Nanobody design against a mercuric resistance regulator

The target was a mercuric resistance operon regulatory protein from Cyanophyceae, possibly a single domain of it. The site combined helical surface with neighbouring loops and mixed polar, charged and hydrophobic side chains.

Target sequence: MVSLLKIGDIAKQTGVSVGTLRYYETLQLIFPEERGDNRYRYYDNNTIQQVGFIKKAQSLGFSLEEIRQILEVTDHGEPPCDLVKTLLAHKIKELNLKIKDMMTFKSELERYSEQWSAISEDNKIDALCPLIASVER

Starting nanobody: EVQLQASGGGLVQAGGSLRLSCAASRSISYMLRMGWYRQAPGKQRELVASITSNGVTTYPDSVKGRFAISRDNAENTVYLQMNSLKPEDTAVYYCNTKTWLGRQFWGQGTQVTVSS

Predicted complex (target, then binder):
Amino acid sequence: MVSLLKIGDIAKQTGVSVGTLRYYETLQLIFPEERGDNRYRYYDNNTIQQVGFIKKAQSLGFSLEEIRQILEVTDHGEPPCDLVKTLLAHKIKELNLKIKDMMTFKSELERYSEQWSAISEDNKIDALCPLIASVER
Amino acid sequence: EVQLQASGGGLVQAGGSLRLSCAASRSISYMLRMGWYRQAPGKQRELVASITSNGVTTYPDSVKGRFAISRDNAENTVYLQMNSLKPEDTAVYYCNTKTWLGRQFWGQGTQVTVSS
């Protein structure tokens, strides 16, 4: 007889909170084992493995919606790897754009820092902080 | 949608053997679990054997040591080798798959009858 698990048992074994597991269920990432006569939700041991996959994918920065798309490919007996590669490439591209933006912003701050280091006590701006007041725009 | 077709049932004397086959319409390599269930008249359907994607097998005590599940990913087929059959093994046997989203698909049953 394969043991059935309550949601609390899954939480203990996976380290994922009950609230998060309920959220996974609402997103159709996990399903209760039985819908029949029993009013209580039970899950089989395979649910531990499913939740483990979701946690690992989240640690790589995949959203739960992306994870659902990956798992949905396997519902049809198809390999998910091409989709995973495509989604990962998109994430790397997005990260590269953010890094570029952050580097540009860092360069702007470095210019202000250099400019403000050169400002003498003859600064004619009378404000709470003349440095901030001097920012153009 | 995964379609499953079970075959290999029949009439056998106590102590005999049968090998059931379950052919899947799609690759089984990416299924979370494949399994065999049985249902005798007037009884609830019960698990007989399961095999996970990473090869872990599970059997209830009633068949442990007598039944063996195996899979052939290249042929998209799951097998149930049933040895030392007893009259209480008489049932309709169903194959089943569980996907990584936890959805289940069932084959039609194949009758196994074990005479005393």

Numbering runs sequentially along each chain, without an antibody scheme. All structures and binding effects were computed, and none was measured. Substitutions were made in the nanobody, always on the best design so far, called the baseline.

1. The first mutant changed S to R at position 27 (CDR1) and L to M at position 101 (CDR3). S27 had grazed target G77, and L101 had rested against target L29, L71, E72 and D75. It scored below the baseline and was dropped. M101 traded target L29 for R68 while R27 stayed peripheral, leaving no obvious cause.

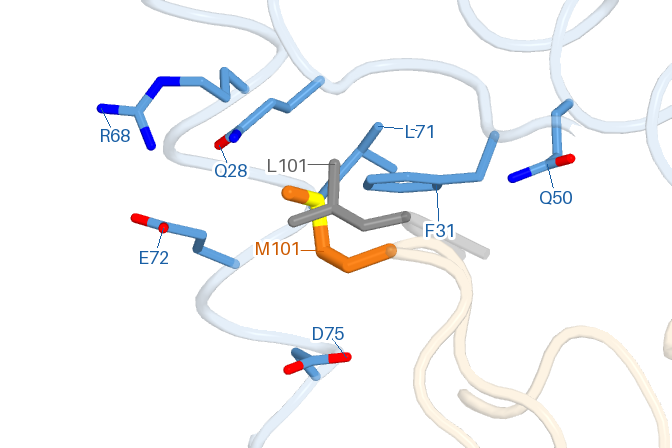
L to M at position 101 near target R68, L71, E72 and D75, with the old side chain gray, the new one orange and target residues blue. Here and below, any dashes link polar atoms that lie close in one sampled model; only those that persist from model to model count as bonds in the text.

2. S to N at position 27 and L to Y at position 101 came with Y to S at position 30 (CDR1), where the ring had covered target T74, E78, P79 and P80. The set was expected to hurt greatly and was discarded. No reliable binding arrangement emerged; losing the ring against the prolines may have contributed.

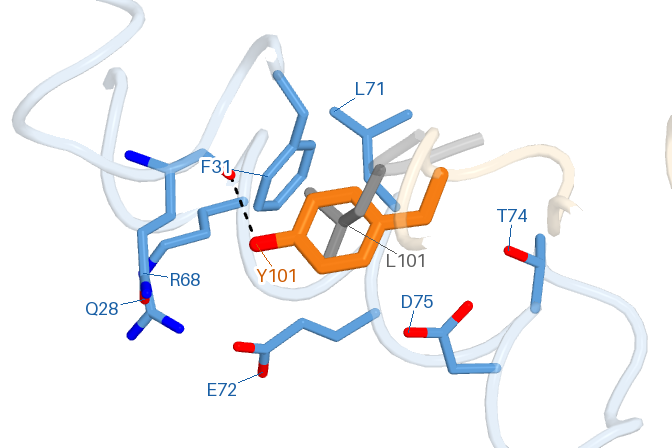
L to Y at position 101, with target L71, E72 and D75.

3. CDR2 received T to A at position 52, S to N at position 53 and T to N at position 58. The old residues had only brushed the target: T52 at N46 and Q49, S53 at Q49, and T58 at V2. This mutant scored above the baseline and replaced it. The new side chains remained marginal, but nanobody N54 gained a hydrogen bond to target Q49, suggesting an indirect effect on the loop.

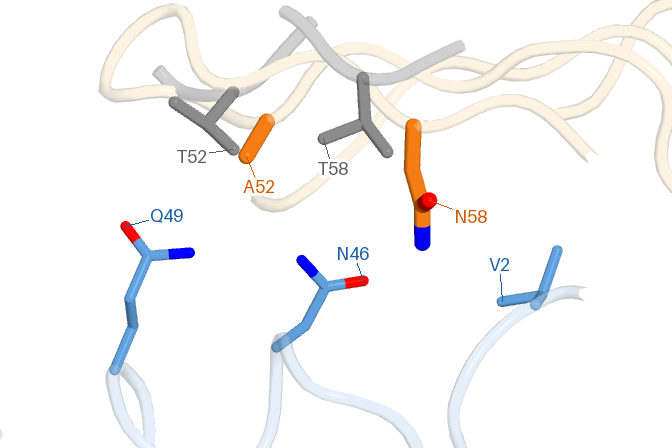
T to A at position 52 and T to N at position 58, with target V2, N46 and Q49.

4. R to K at position 33 (CDR1) was paired with L to Y at position 101. R33 had leaned on target N46, and L101 on target L71 and E72. The pair scored far below the baseline, which stayed. The complex could not be modelled with confidence, as in the earlier mutant with Y101, so that ring may fit poorly.

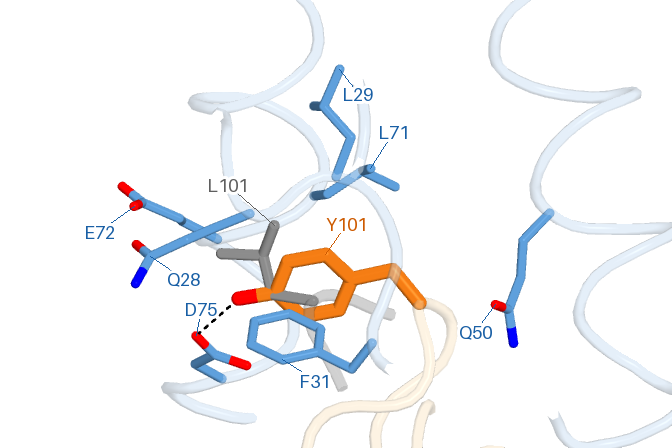
L to Y at position 101, with target Q28, L71 and E72.

5. CDR3 took K to R at position 98, L to H at position 101 and R to A at position 103. K98 had formed a salt bridge with target D44, L101 had touched target L71 and E72, and R103 had skimmed target D75. The combination was expected to reduce affinity and was dropped. R98 bridged target E33 and D44, and H101 hydrogen-bonded to target D75 and the Q28 backbone. However, nanobody W100 lost target L71 and N54 lost its bond to target Q49, perhaps outweighing those gains.

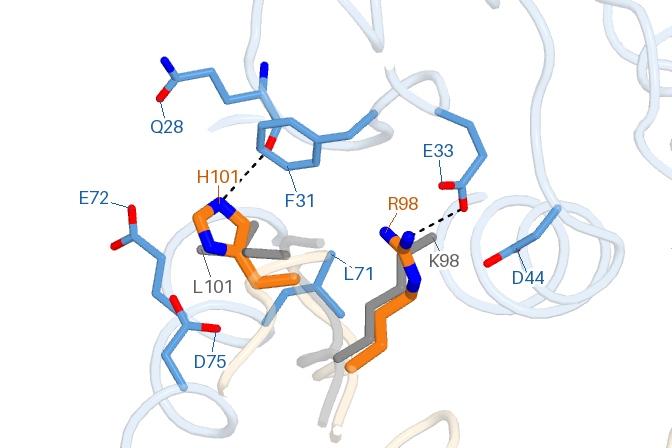
L to H at position 101 and K to R at position 98, with target Q28, E33, D44 and D75.

6. This mutant carried M to L at position 31, L to Y at position 32 and L to D at position 101. M31 had grazed target T74 and G77, L32 had nestled against target N46, Q49 and Q50, and L101 had met target L71 and E72. It scored far below the baseline and was set aside. The nanobody shifted, Y32 found new hydrogen bonds, and K98 lost its bridge to target D44. D101 lay near target D75, where like charges probably repelled.

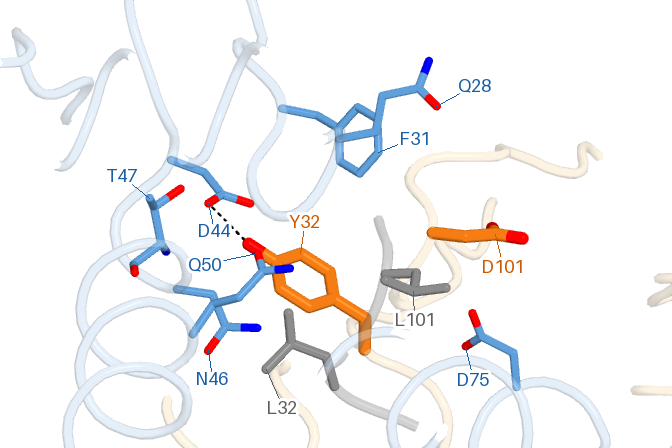
L to Y at position 32 and L to D at position 101, with target D44, N46, T47 and D75.

7. Next came L to R at position 32, W to F at position 100 and L to W at position 101. The leucines had the contacts just described, and W100 had lain across target Q49, Q50, L71 and T74. A large reduction in affinity was expected, so the baseline stood. The placement was too uncertain to interpret, possibly because central hydrophobic residues had all been reshaped together.

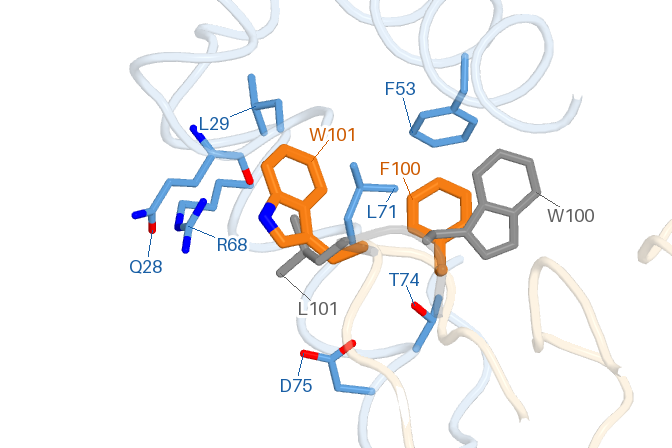
L to W at position 101 and W to F at position 100, overlaid on the earlier design's pose, with target F53, L71 and T74.

8. R to E at position 33 accompanied R to K at position 103. R33 had touched target N46, and R103 had lain at the fringe of target D75. The pair was expected to help and became the baseline. Nanobody E33 hydrogen-bonded to target N46, despite sitting near the like charge of target D44, and K103 settled against target D75. Either contact could have offset the loss of the bond from N54 to target Q49.

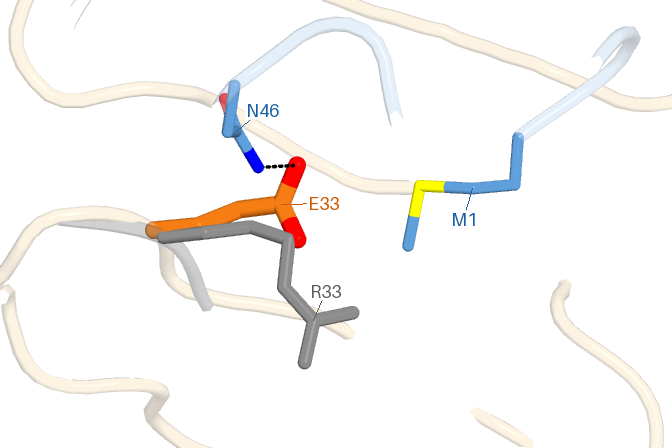
R to E at position 33, with target M1 and N46.

9. W to F at position 100 was combined with L to R at position 101. W100 had contacted target Q49, Q50, F53 and L71, and L101 had contacted target L29, L71, E72 and D75. The mutant scored far below the baseline and was dropped. It had no dependable modelled position. Both mutants with F100 had ended this way, hinting that the larger tryptophan ring mattered.

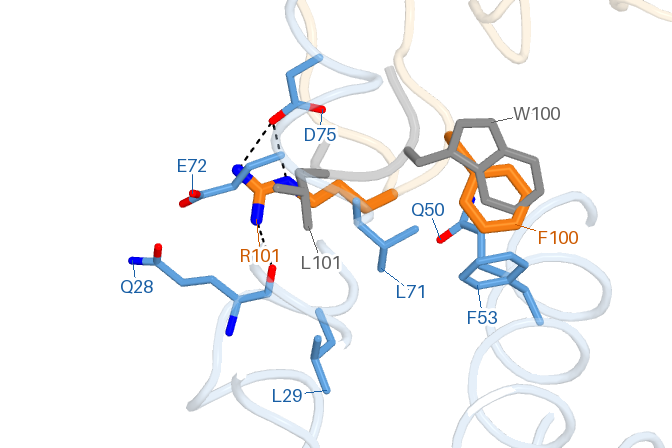
L to R at position 101 and W to F at position 100, with target Q50, F53, L71 and E72.

10. The substitutions were V to I at position 56 (CDR2), L to R at position 101 and G to N at position 102. V56 had made no lasting contact, L101 had met target L29, L71, E72 and D75, and G102 had brushed target F31. Together they were expected to enhance affinity, and all were carried forward. R101 formed salt bridges with target E72 and D75, hydrogen-bonded to Q28 and lay against F31 and L71, despite nearby R68. N102 touched target F31 and hydrogen-bonded to Q50, while I56 stayed clear. Arginine's long stem and charged tip plausibly suited this partly greasy, partly acidic patch, pointing to F100 as the previous mutant's problem.

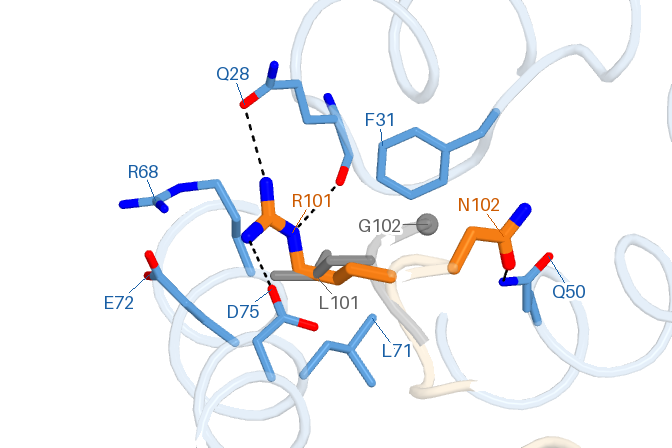
L to R at position 101 and G to N at position 102, with target Q28, F31, Q50, E72 and D75.

11. CDR1 received Y to H at position 30 and E to K at position 33. Y30 had covered target T74 and E78 to P80, hydrogen-bonding to the G77 and E78 backbone; nanobody E33 had bonded to target N46. The result scored far below the baseline and was not kept. H30 preserved the tyrosine's contacts and K33 bridged to target D44, but the N46 bond disappeared and nanobody W100 lost target T74. Those losses may have outweighed the new charge pair.

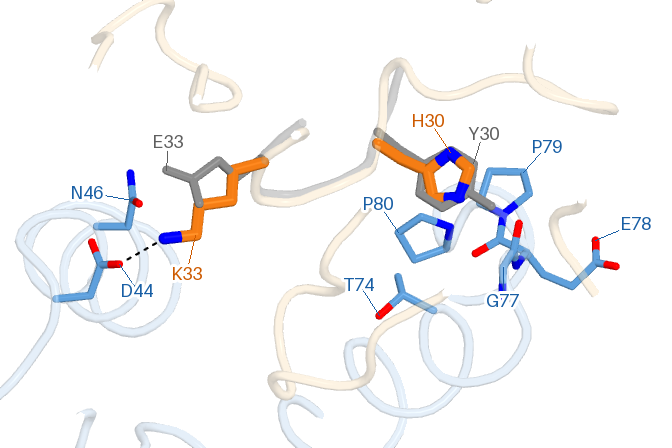
Y to H at position 30 and E to K at position 33, with target D44, N46, G77 and P79.

12. Y to T at position 30 went with K to R at position 103. Y30 had spanned target T74 and the G77 to P80 stretch, and K103 had touched target D75. This was expected to hurt, and the baseline remained. R103 kept its contact, but T30 reached only target P79, and nanobody T99 lost its hydrogen bond to target D75. Threonine was probably too short to cover the loop.

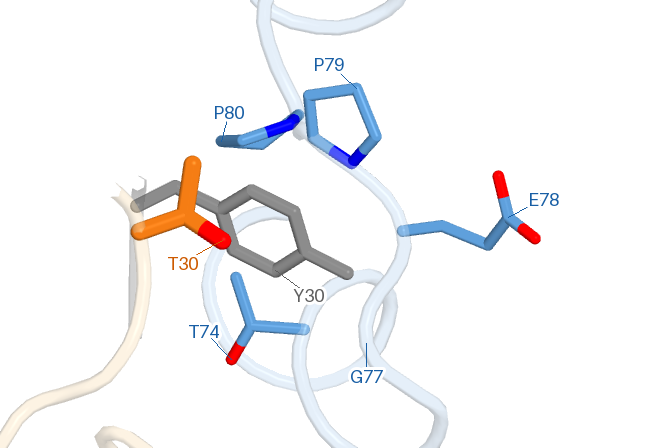
Y to T at position 30, with target T74 and G77 to P80.

13. This mutant had E to D at position 33, N to H at position 53 and R to V at position 101. Nanobody E33 had bonded to target N46, N53 had grazed target Q49, and R101 had engaged target Q28, F31, L71, E72 and D75. It was expected to reduce affinity sharply and was discarded. D33 and H53 retained their partners, although D33 lay near acidic target D44. V101 touched only target L71 and E72, making the loss of arginine's polar network a likely cause.

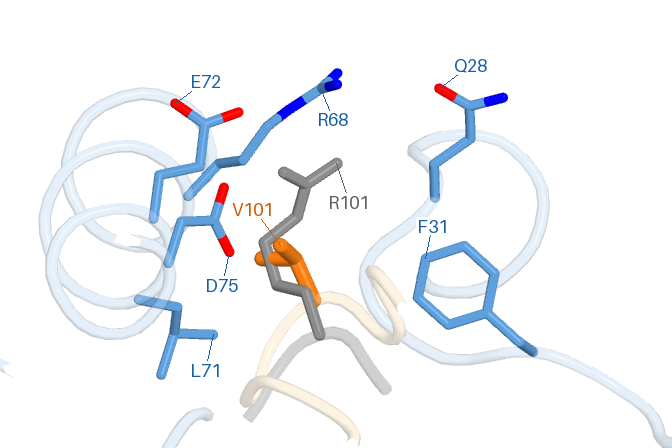
R to V at position 101, with target Q28, L71, E72 and D75.

14. L to N at position 32, R to Y at position 101 and N to T at position 102 were made together. L32 had rested on target N46, Q49 and Q50, R101 had bridged target E72 and D75, and N102 had met target F31 and Q50. The mutant scored far below the baseline and was dropped. As with every Y101 mutant, no trustworthy complex formed, though tyrosine was never tested alone.

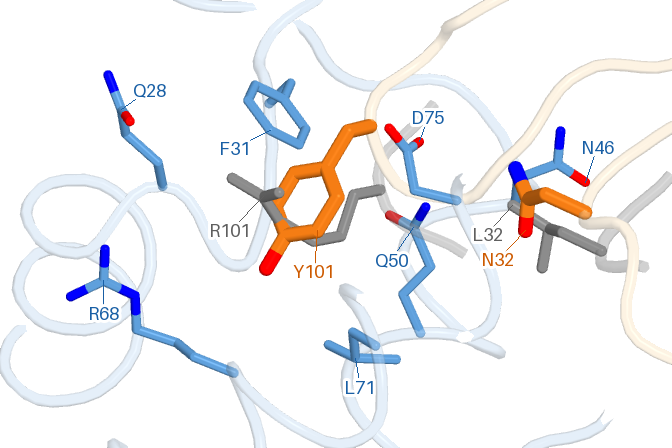
R to Y at position 101 and L to N at position 32, with target Q28, N46, Q50 and D75.

15. Y to F at position 59 (CDR2) joined R to P at position 101. Y59 had no persistent target contact, whereas R101 had bonded to target Q28, E72 and D75. The pair was expected to hurt severely and was rejected. The binding mode was unresolved. Proline cannot supply arginine's bonds and may also have distorted CDR3.

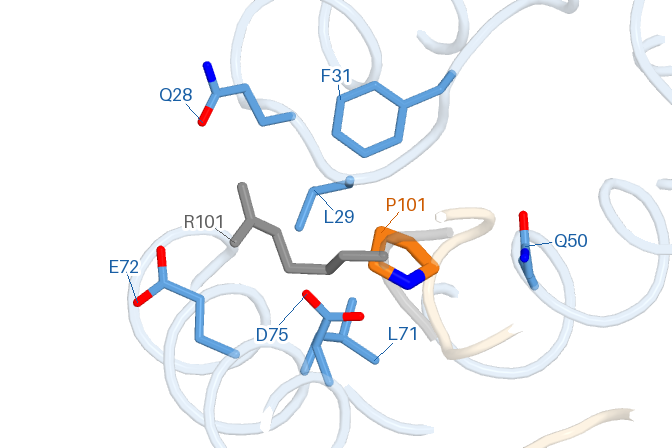
R to P at position 101, with target Q28, E72 and D75.

16. L to I at position 32 came with Y to N at position 59 and F to P at position 105 (CDR3). L32 had touched target N46, Q49 and Q50, Y59 had stayed clear, and F105 had leaned on target D75. This mutant scored far below the baseline, which held. With no credible arrangement to inspect, the cause was unclear; altered loop shapes were one possibility.

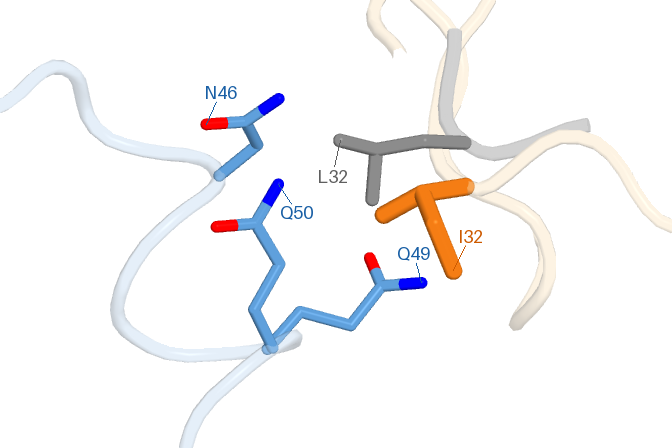
L to I at position 32, with target N46, Q49 and Q50.

The best design was mutant 10, which also carried the substitutions of mutants 3 and 8. It scored far above the starting nanobody, and its interface was predicted with confidence.

Final nanobody: EVQLQASGGGLVQAGGSLRLSCAASRSISYMLEMGWYRQAPGKQRELVASIANNGITNYPDSVKGRFAISRDNAENTVYLQMNSLKPEDTAVYYCNTKTWRNKQFWGQGTQVTVSS

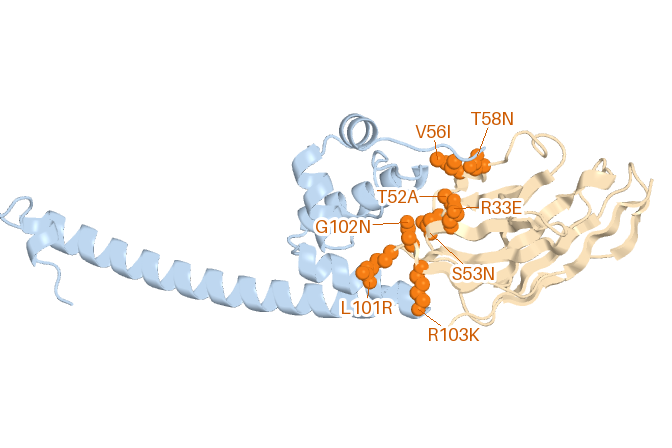
The whole final complex, with the target pale blue, the nanobody pale orange and side chains that differ from the start as orange spheres.

The predictions favored an interface built on CDR3 and CDR1. In CDR3, they favored tryptophan at position 100 across target Q49, Q50, F53, L71 and T74, beside arginine at 101 reaching target Q28, E72 and D75. Lysine at 98 paired with target D44, asparagine at 102 bonded to target Q50, and T99, K103 and F105 gathered around target D75. In CDR1, they favored tyrosine at 30 over the target's G77 to P80 stretch, leucine at 32 against target N46, Q49 and Q50, and glutamate at 33 bonding to target N46.

The predictions disfavored mutants with a smaller residue at 30 or 100, any tested replacement of L32, lysine at 33, or an acidic, aromatic, valine or proline residue at 101. New polar contacts often failed to compensate when established ones were lost. Because substitutions always came in groups, these preferences remained inferences about individual positions.